The target is a nuclear transport factor 2 family protein from an Anaerolineales bacterium.

Target sequence: MTRQQLIETLQIWMNAWNEHDLDEVMMLFHDEAIFENWDGKITRGKANIRRLWTPWFANHGDFHFALEDIVVDETAQKALLRWRCTWPSPEKTTRGEPEVRQGLDVLHFAEGLITHKLTYSKTVVLVNGRRHLLP

Starting binder: SAEDNARDLAVARELLADAAYYAERVGDPKLLAYVAEFTAERDAHAASEDPAFELSIKLDPYMRALRVFWVVVLDAYDQQQEAQGGGGRRRR

Predicted complex (target, then binder):
Amino acid sequence: MTRQQLIETLQIWMNAWNEHDLDEVMMLFHDEAIFENWDGKITRGKANIRRLWTPWFANHGDFHFALEDIVVDETAQKALLRWRCTWPSPEKTTRGEPEVRQGLDVLHFAEGLITHKLTYSKTVVLVNGRRHLLP
Amino acid sequence: SAEDNARDLAVARELLADAAYYAERVGDPKLLAYVAEFTAERDAHAASEDPAFELSIKLDPYMRALRVFWVVVLDAYDQQQEAQGGGGRRRR
Repeated sequence: MTRQQLIETLQIWMNAWNEHDLDEVMMLFHDEAIFENWDGKITRGKANIRRLWTPWFANHGDFHFALEDIVVDETAQKALLRWRCTWPSPEKTTRGEPEVRQGLDVLHFAEGLITHKLTYSKTVVLVNGRRHLLP
Repeated sequence: SAEDNARDLAVARELLADAAYYAERVGDPKLLAYVAEFTAERDAHAASEDPAFELSIKLDPYMRALRVFWVVVLDAYDQQQEAQGGGGRRRR
């Protein structure tokens, strides 16, 4: 893809997440795509990624990703997205206090599709108005 | 993977030991009840015969809930220590 096509694809990607449309999100993945989560766990294959993310979409309420930065490399067919996401905590023990995730994704592309999503993030939970970094 | 699941269950054991230590010092029966509930759930996952990926799908929300609970316990402990003029968290 050209640099402009990479940027347009990233806009479609972020819009799909913010519309809470898992089907549209999954359409951008190569069938053999690899997801590496912030904790280093690897999920292999588009079908398995969908199964992993189905409960995430169901449990994070009106989540919204604010895009903070984009870097694209046309020669490498890679992109880097910096984002922030906030949602009310789904956990009984916090009773809906906010969670804030600051994240970075390295996306690899082949044939116009995502082959790798390498995620690095940190999550902050507010407890009685105090900020705590999740371990 | 099965290795990832084993790592999660080991982390859960350490988080639960830590949460139990601080919940006892806070002295809140609700926190102690949550420690028992999370411990029972960890043991159920550890005994699971599910394939590795199926177990990982169930462990993900459990580990997340446990990490959040651990933060809640430590916040309660820190507030108790601040009220008593004490400082800092520590592990037994």

All structures, and the effects of every replacement, are inferred from a predictive model rather than measured.

Round 1. S56, on the binder's third helix, makes no lasting target contact. Is the S56Q variant worse at binding than the starting design?

Prediction: No, it is better, and becomes the working design. Q56 grazes target K41, T43 and L52, and binder I57 gains target L52, although a few contacts elsewhere disappear. Glutamine's extra reach may help seat the helix.

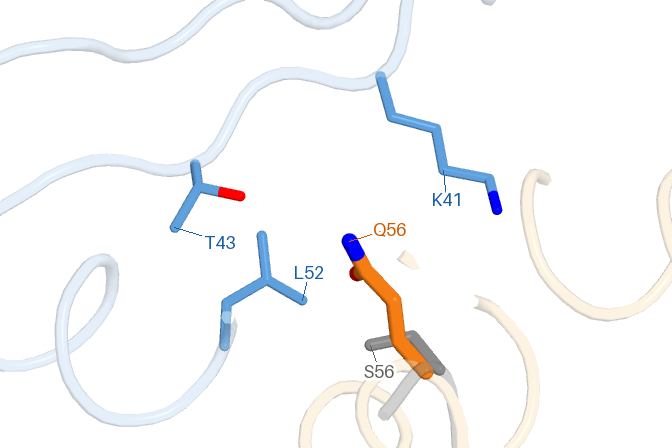
S56Q near target K41, T43 and L52, with the old side chain gray, the new one orange and target residues blue. Only one of the repeated predictions is pictured each time, with dashes for its possible hydrogen bonds; the text follows the consensus of the predictions, so the two can differ.

Round 2. Binder Q56 now brushes those three target residues. Would Q56T bind less well than the working design?

Prediction: Yes, less well, so glutamine stays. Threonine makes no steady contact, and binder I57 loses target R51 and L52. Like serine, it is probably too short.

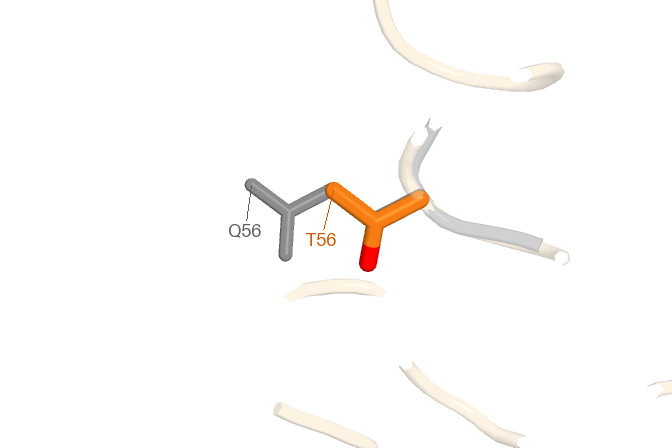
Q56T, with the old binder laid onto the new pose.

Round 3. Binder A65, in helix 3, only skims target E91. Is A65R a gain, a loss or a wash?

Prediction: A gain, and it is kept. R65 forms a salt bridge with E91, while binder F38 and F69 settle against that same glutamate. A long, positive side chain seems to suit this acidic loop position.

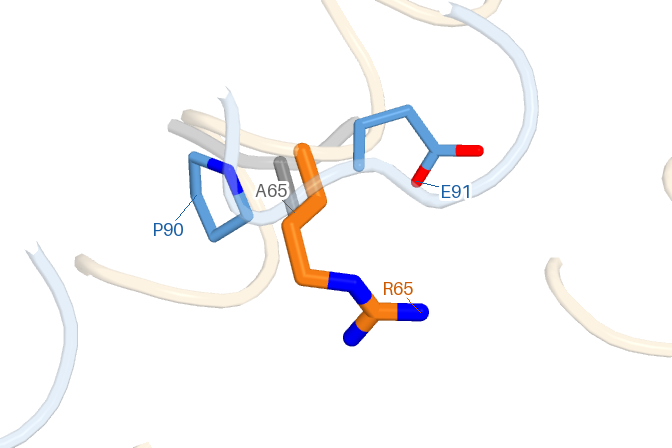
A65R beside target P90 and E91.

Round 4. Binder R65 pairs with target E91. Does R65L make the binder less sticky?

Prediction: Yes, far less, and arginine remains. The model cannot place this variant reliably. Alanine also lacked the salt bridge, so leucine's branched, nonpolar bulk may be an additional problem beside a charged residue.

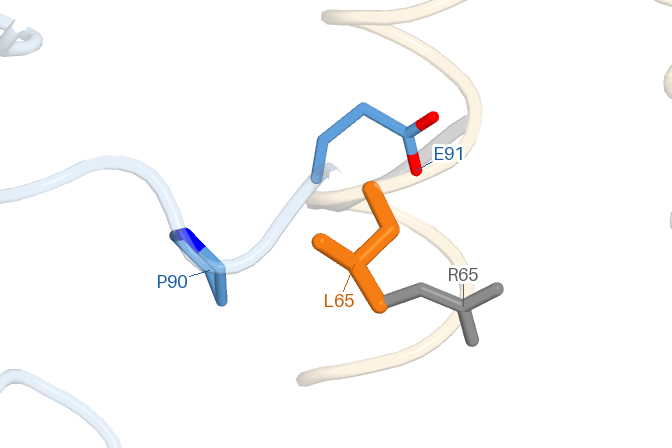
R65L laid onto the earlier pose, near target P90 and E91.

Round 5. Binder F69, one helical turn along, rests on target E91 and T93. How would F69N change the interaction?

Prediction: It would weaken it greatly, so F69 stays. Asparagine only grazes E91, the binder shifts, and binder F38 and R65 lose their E91 contacts. The broad ring probably braces the target loop in a way a small amide cannot.

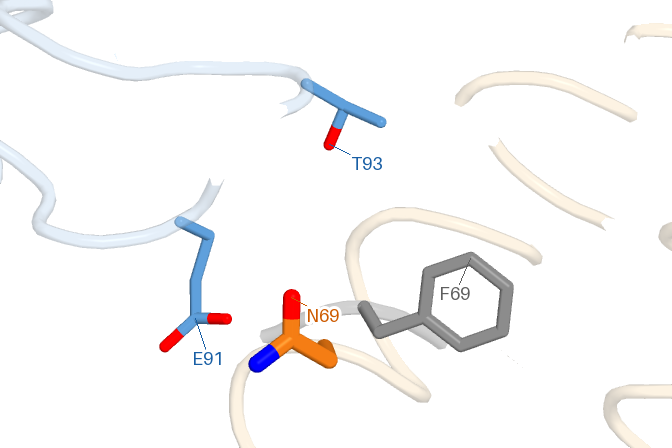
F69N beside target E91 and T93.

Round 6. Binder V11, in helix 1, has no regular target partner, while R64, in helix 3, currently lies against target W56. Is V11Y+R64H harmful or helpful to the complex?

Prediction: Helpful, and both are carried forward. Y11 reaches target P135, and H64 contacts target P90 and hydrogen-bonds to E99. Aromatic rings often sit well against proline, but either replacement could account for the gain.

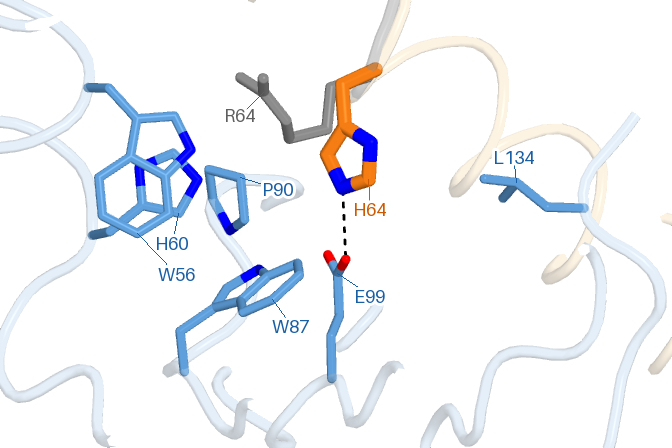
R64H with target W56, H60, W87, P90, E99 and L134.

Round 7. In binder helix 2, Y34 leans on target K92 and T93, and F38 on E91. Is Y34R+F38L worse at binding than the working design?

Prediction: No, it is better, and both are adopted. R34 keeps the tyrosine's contacts and adds a salt bridge to E91, while binder R65 loses its own. L38 has no steady target contact. The new charge pairing may help, though the two effects cannot be separated.

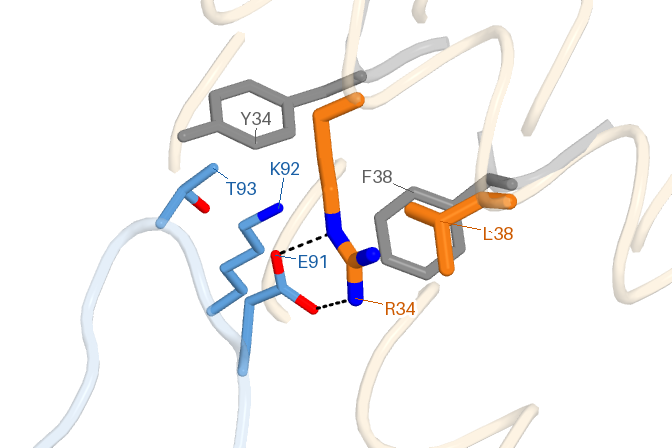
Y34R+F38L with target E91, K92 and T93.

Round 8. Binder R34 bridges to target E91 and touches K92 and T93; binder E54, in helix 3, pairs with target R51. Would R34Y+E54D bind less well?

Prediction: Yes, less well, and neither is retained. Y34 still touches K92 and T93 but forms no salt bridge, whereas D54 preserves the one to R51. That points toward position 34, without clearing the shorter aspartate.

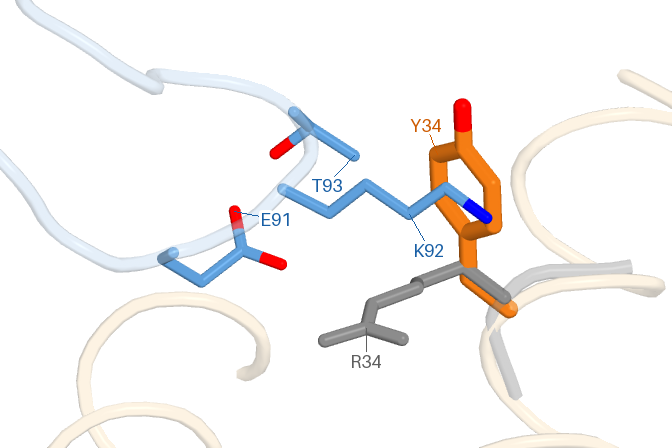
R34Y with target E91, K92 and T93.

Round 9. D4, early in binder helix 1, lies against target K41. Does D4G come out as a gain, a loss or a wash?

Prediction: A wash, so D4 stays. Glycine hardly reaches K41, and binder D8 comes near the similarly charged target D39. The D4 contact appears to contribute little.

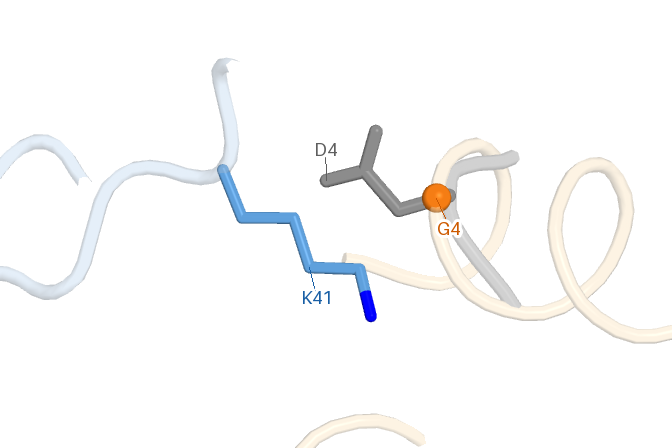
D4G near target K41.

Round 10. D18, also in binder helix 1, has no persistent target contact. With D18E, does the binder become less sticky?

Prediction: No, about equally sticky, and the working design is unchanged. Glutamate keeps the charge and likewise finds no partner, which probably explains the indifference.

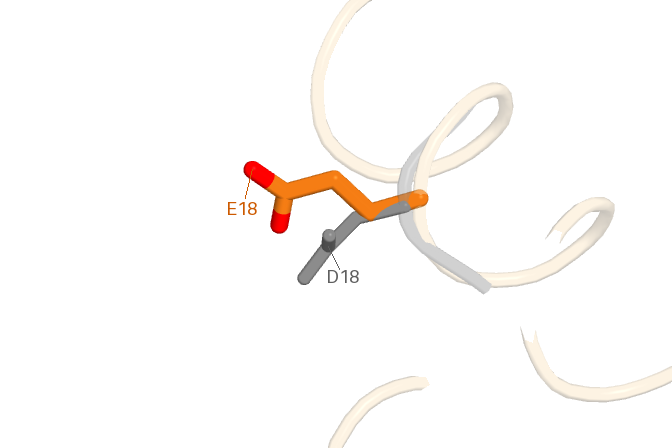
D18E, with no target residue close enough to draw.

Round 11. In binder helix 3, R67 touches target L134 and P135 and hydrogen-bonds to the P135 backbone; V68 touches target E91 and E99. What would R67W+V68Y do to the interaction?

Prediction: It would weaken it sharply, and both are dropped. W67 adds target V125 but loses the hydrogen bond. Y68 spreads across target S89, P90, E91, E99 and V127 and bonds to the E97 backbone. Meanwhile, binder L15 and W70 lose P135, and R65 loses E91. The big rings may gain contacts by displacing more useful ones, though neither can be blamed alone.

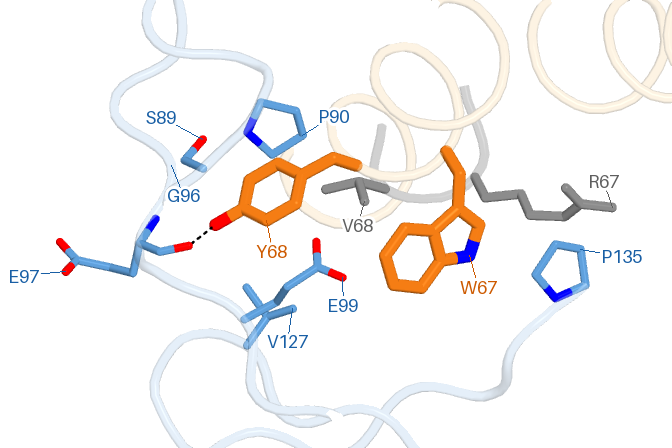
R67W+V68Y with target S89, P90, G96, E97, E99, V127 and P135.

Round 12. Binder F53, in helix 3, covers target T43, N48 and R51, while V68 sits against E91 and E99. Does F53Q+V68P harm or help the complex?

Prediction: It harms it severely, and is set aside. No dependable binding arrangement emerges. Proline cannot donate the backbone hydrogen bond a helix needs, and glutamine lacks the flat ring, so either could be responsible.

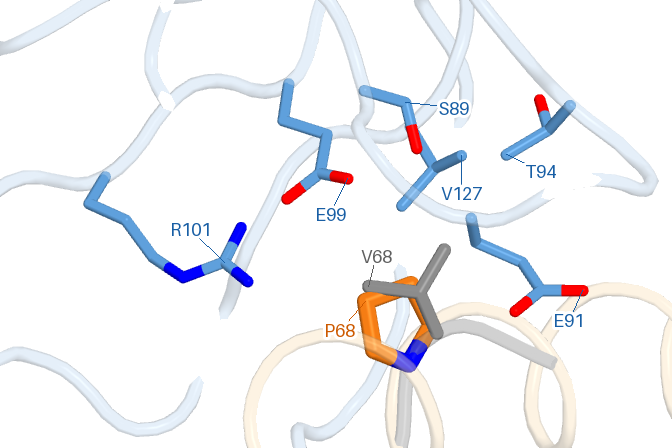
V68P laid onto the earlier pose, near target S89, E91, T94, E99, R101 and V127.

Round 13. Binder F53 and V68 still hold those same contacts. Is F53S+V68M worse at binding than the working design?

Prediction: Yes, much worse, so both original residues stay. The binder moves, and neither new side chain keeps a target contact. Methionine is comfortable in helices, making the loss of F53 a common suspect for this round and the previous one, although it is never tested alone.

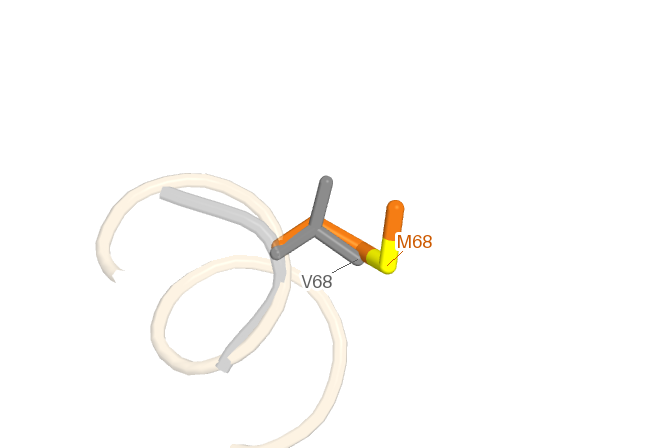
V68M, with the old binder laid onto the new pose.

Round 14. Binder A6, in helix 1, does not regularly touch the target. Would A6E bind less well?

Prediction: No, about as well, and alanine is kept. E6 also has no steady contact, so its charge probably sits too far away to matter.

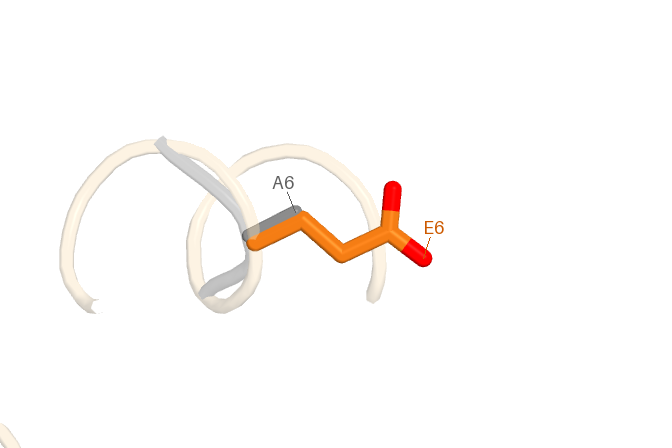
A6E, with no target residue near enough to show.

Round 15. Binder D75, late in helix 3, forms a salt bridge with target R130 and touches H132. Is D75E a gain, a loss or a wash?

Prediction: A wash, leaving D75 in place. E75 keeps both interactions and also lies along R130. The site seems to accept either length of acid.

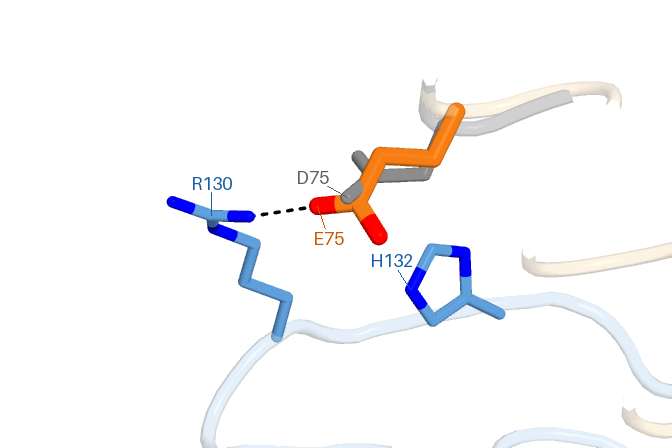
D75E with target R130 and H132.

Round 16. Binder V68 rests against target E91 and E99. Does V68K leave the binder less sticky?

Prediction: No, about equally sticky, so valine stays. K68 touches both glutamates and target T94, and binder V71 and D75 pick up contacts. Lysine forms no salt bridge despite its acidic neighbors, perhaps explaining the lack of benefit.

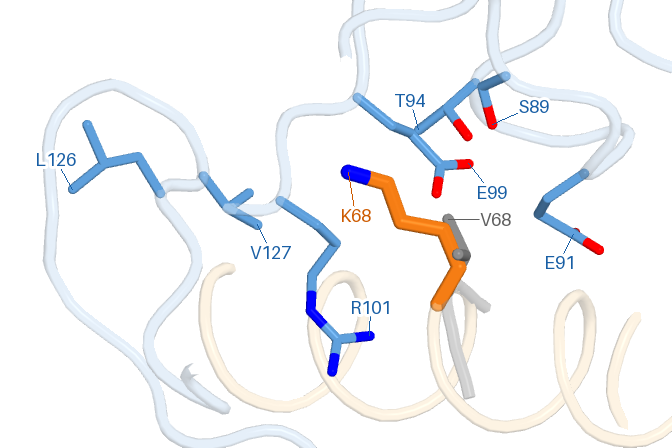
V68K with target S89, E91, T94, E99, R101, L126 and V127.

The best design overall comes from round 7 and carries V11Y+Y34R+F38L+S56Q+R64H+A65R. It is predicted to bind far better than the start, with a confidently modelled interface.

Final binder: SAEDNARDLAYARELLADAAYYAERVGDPKLLARVAELTAERDAHAASEDPAFELQIKLDPYMHRLRVFWVVVLDAYDQQQEAQGGGGRRRR

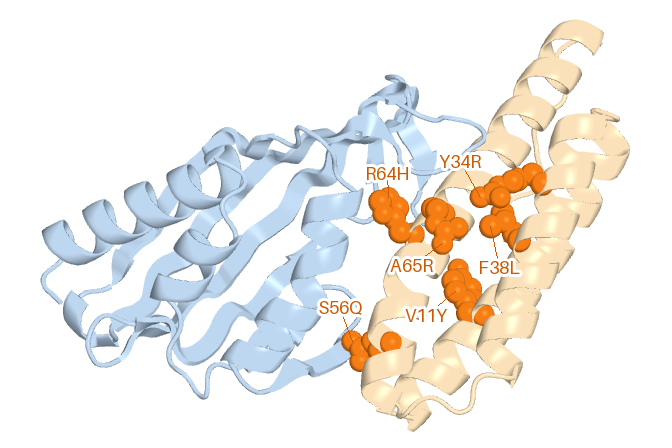
The final complex, with the target pale blue, the binder pale orange and side chains that differ from the start as orange spheres.

The predictions favor a binder whose third helix spans several target patches. At the target loop from P90 to T93, they favor aromatic F69 and arginine at binder position 65. Binder R34, pairing with target E91, and H64, bonding to target E99, also fit, though each arrived with another replacement. Against target K41, T43, N48, R51 and L52, they favor the reach of binder Q56 and probably the ring of F53, with acidic E54 facing R51. Target P135 is held by binder Y11, L15, R67 and W70, and target R130 accepts either acid at binder position 75.

The predictions argue against short side chains at binder position 56, leucine at 65, asparagine at 69, large rings at 67 and 68 together, and replacing F53 alongside V68. Position 68 tolerates valine or lysine, while the replacements tried at 4, 6 and 18 make little difference.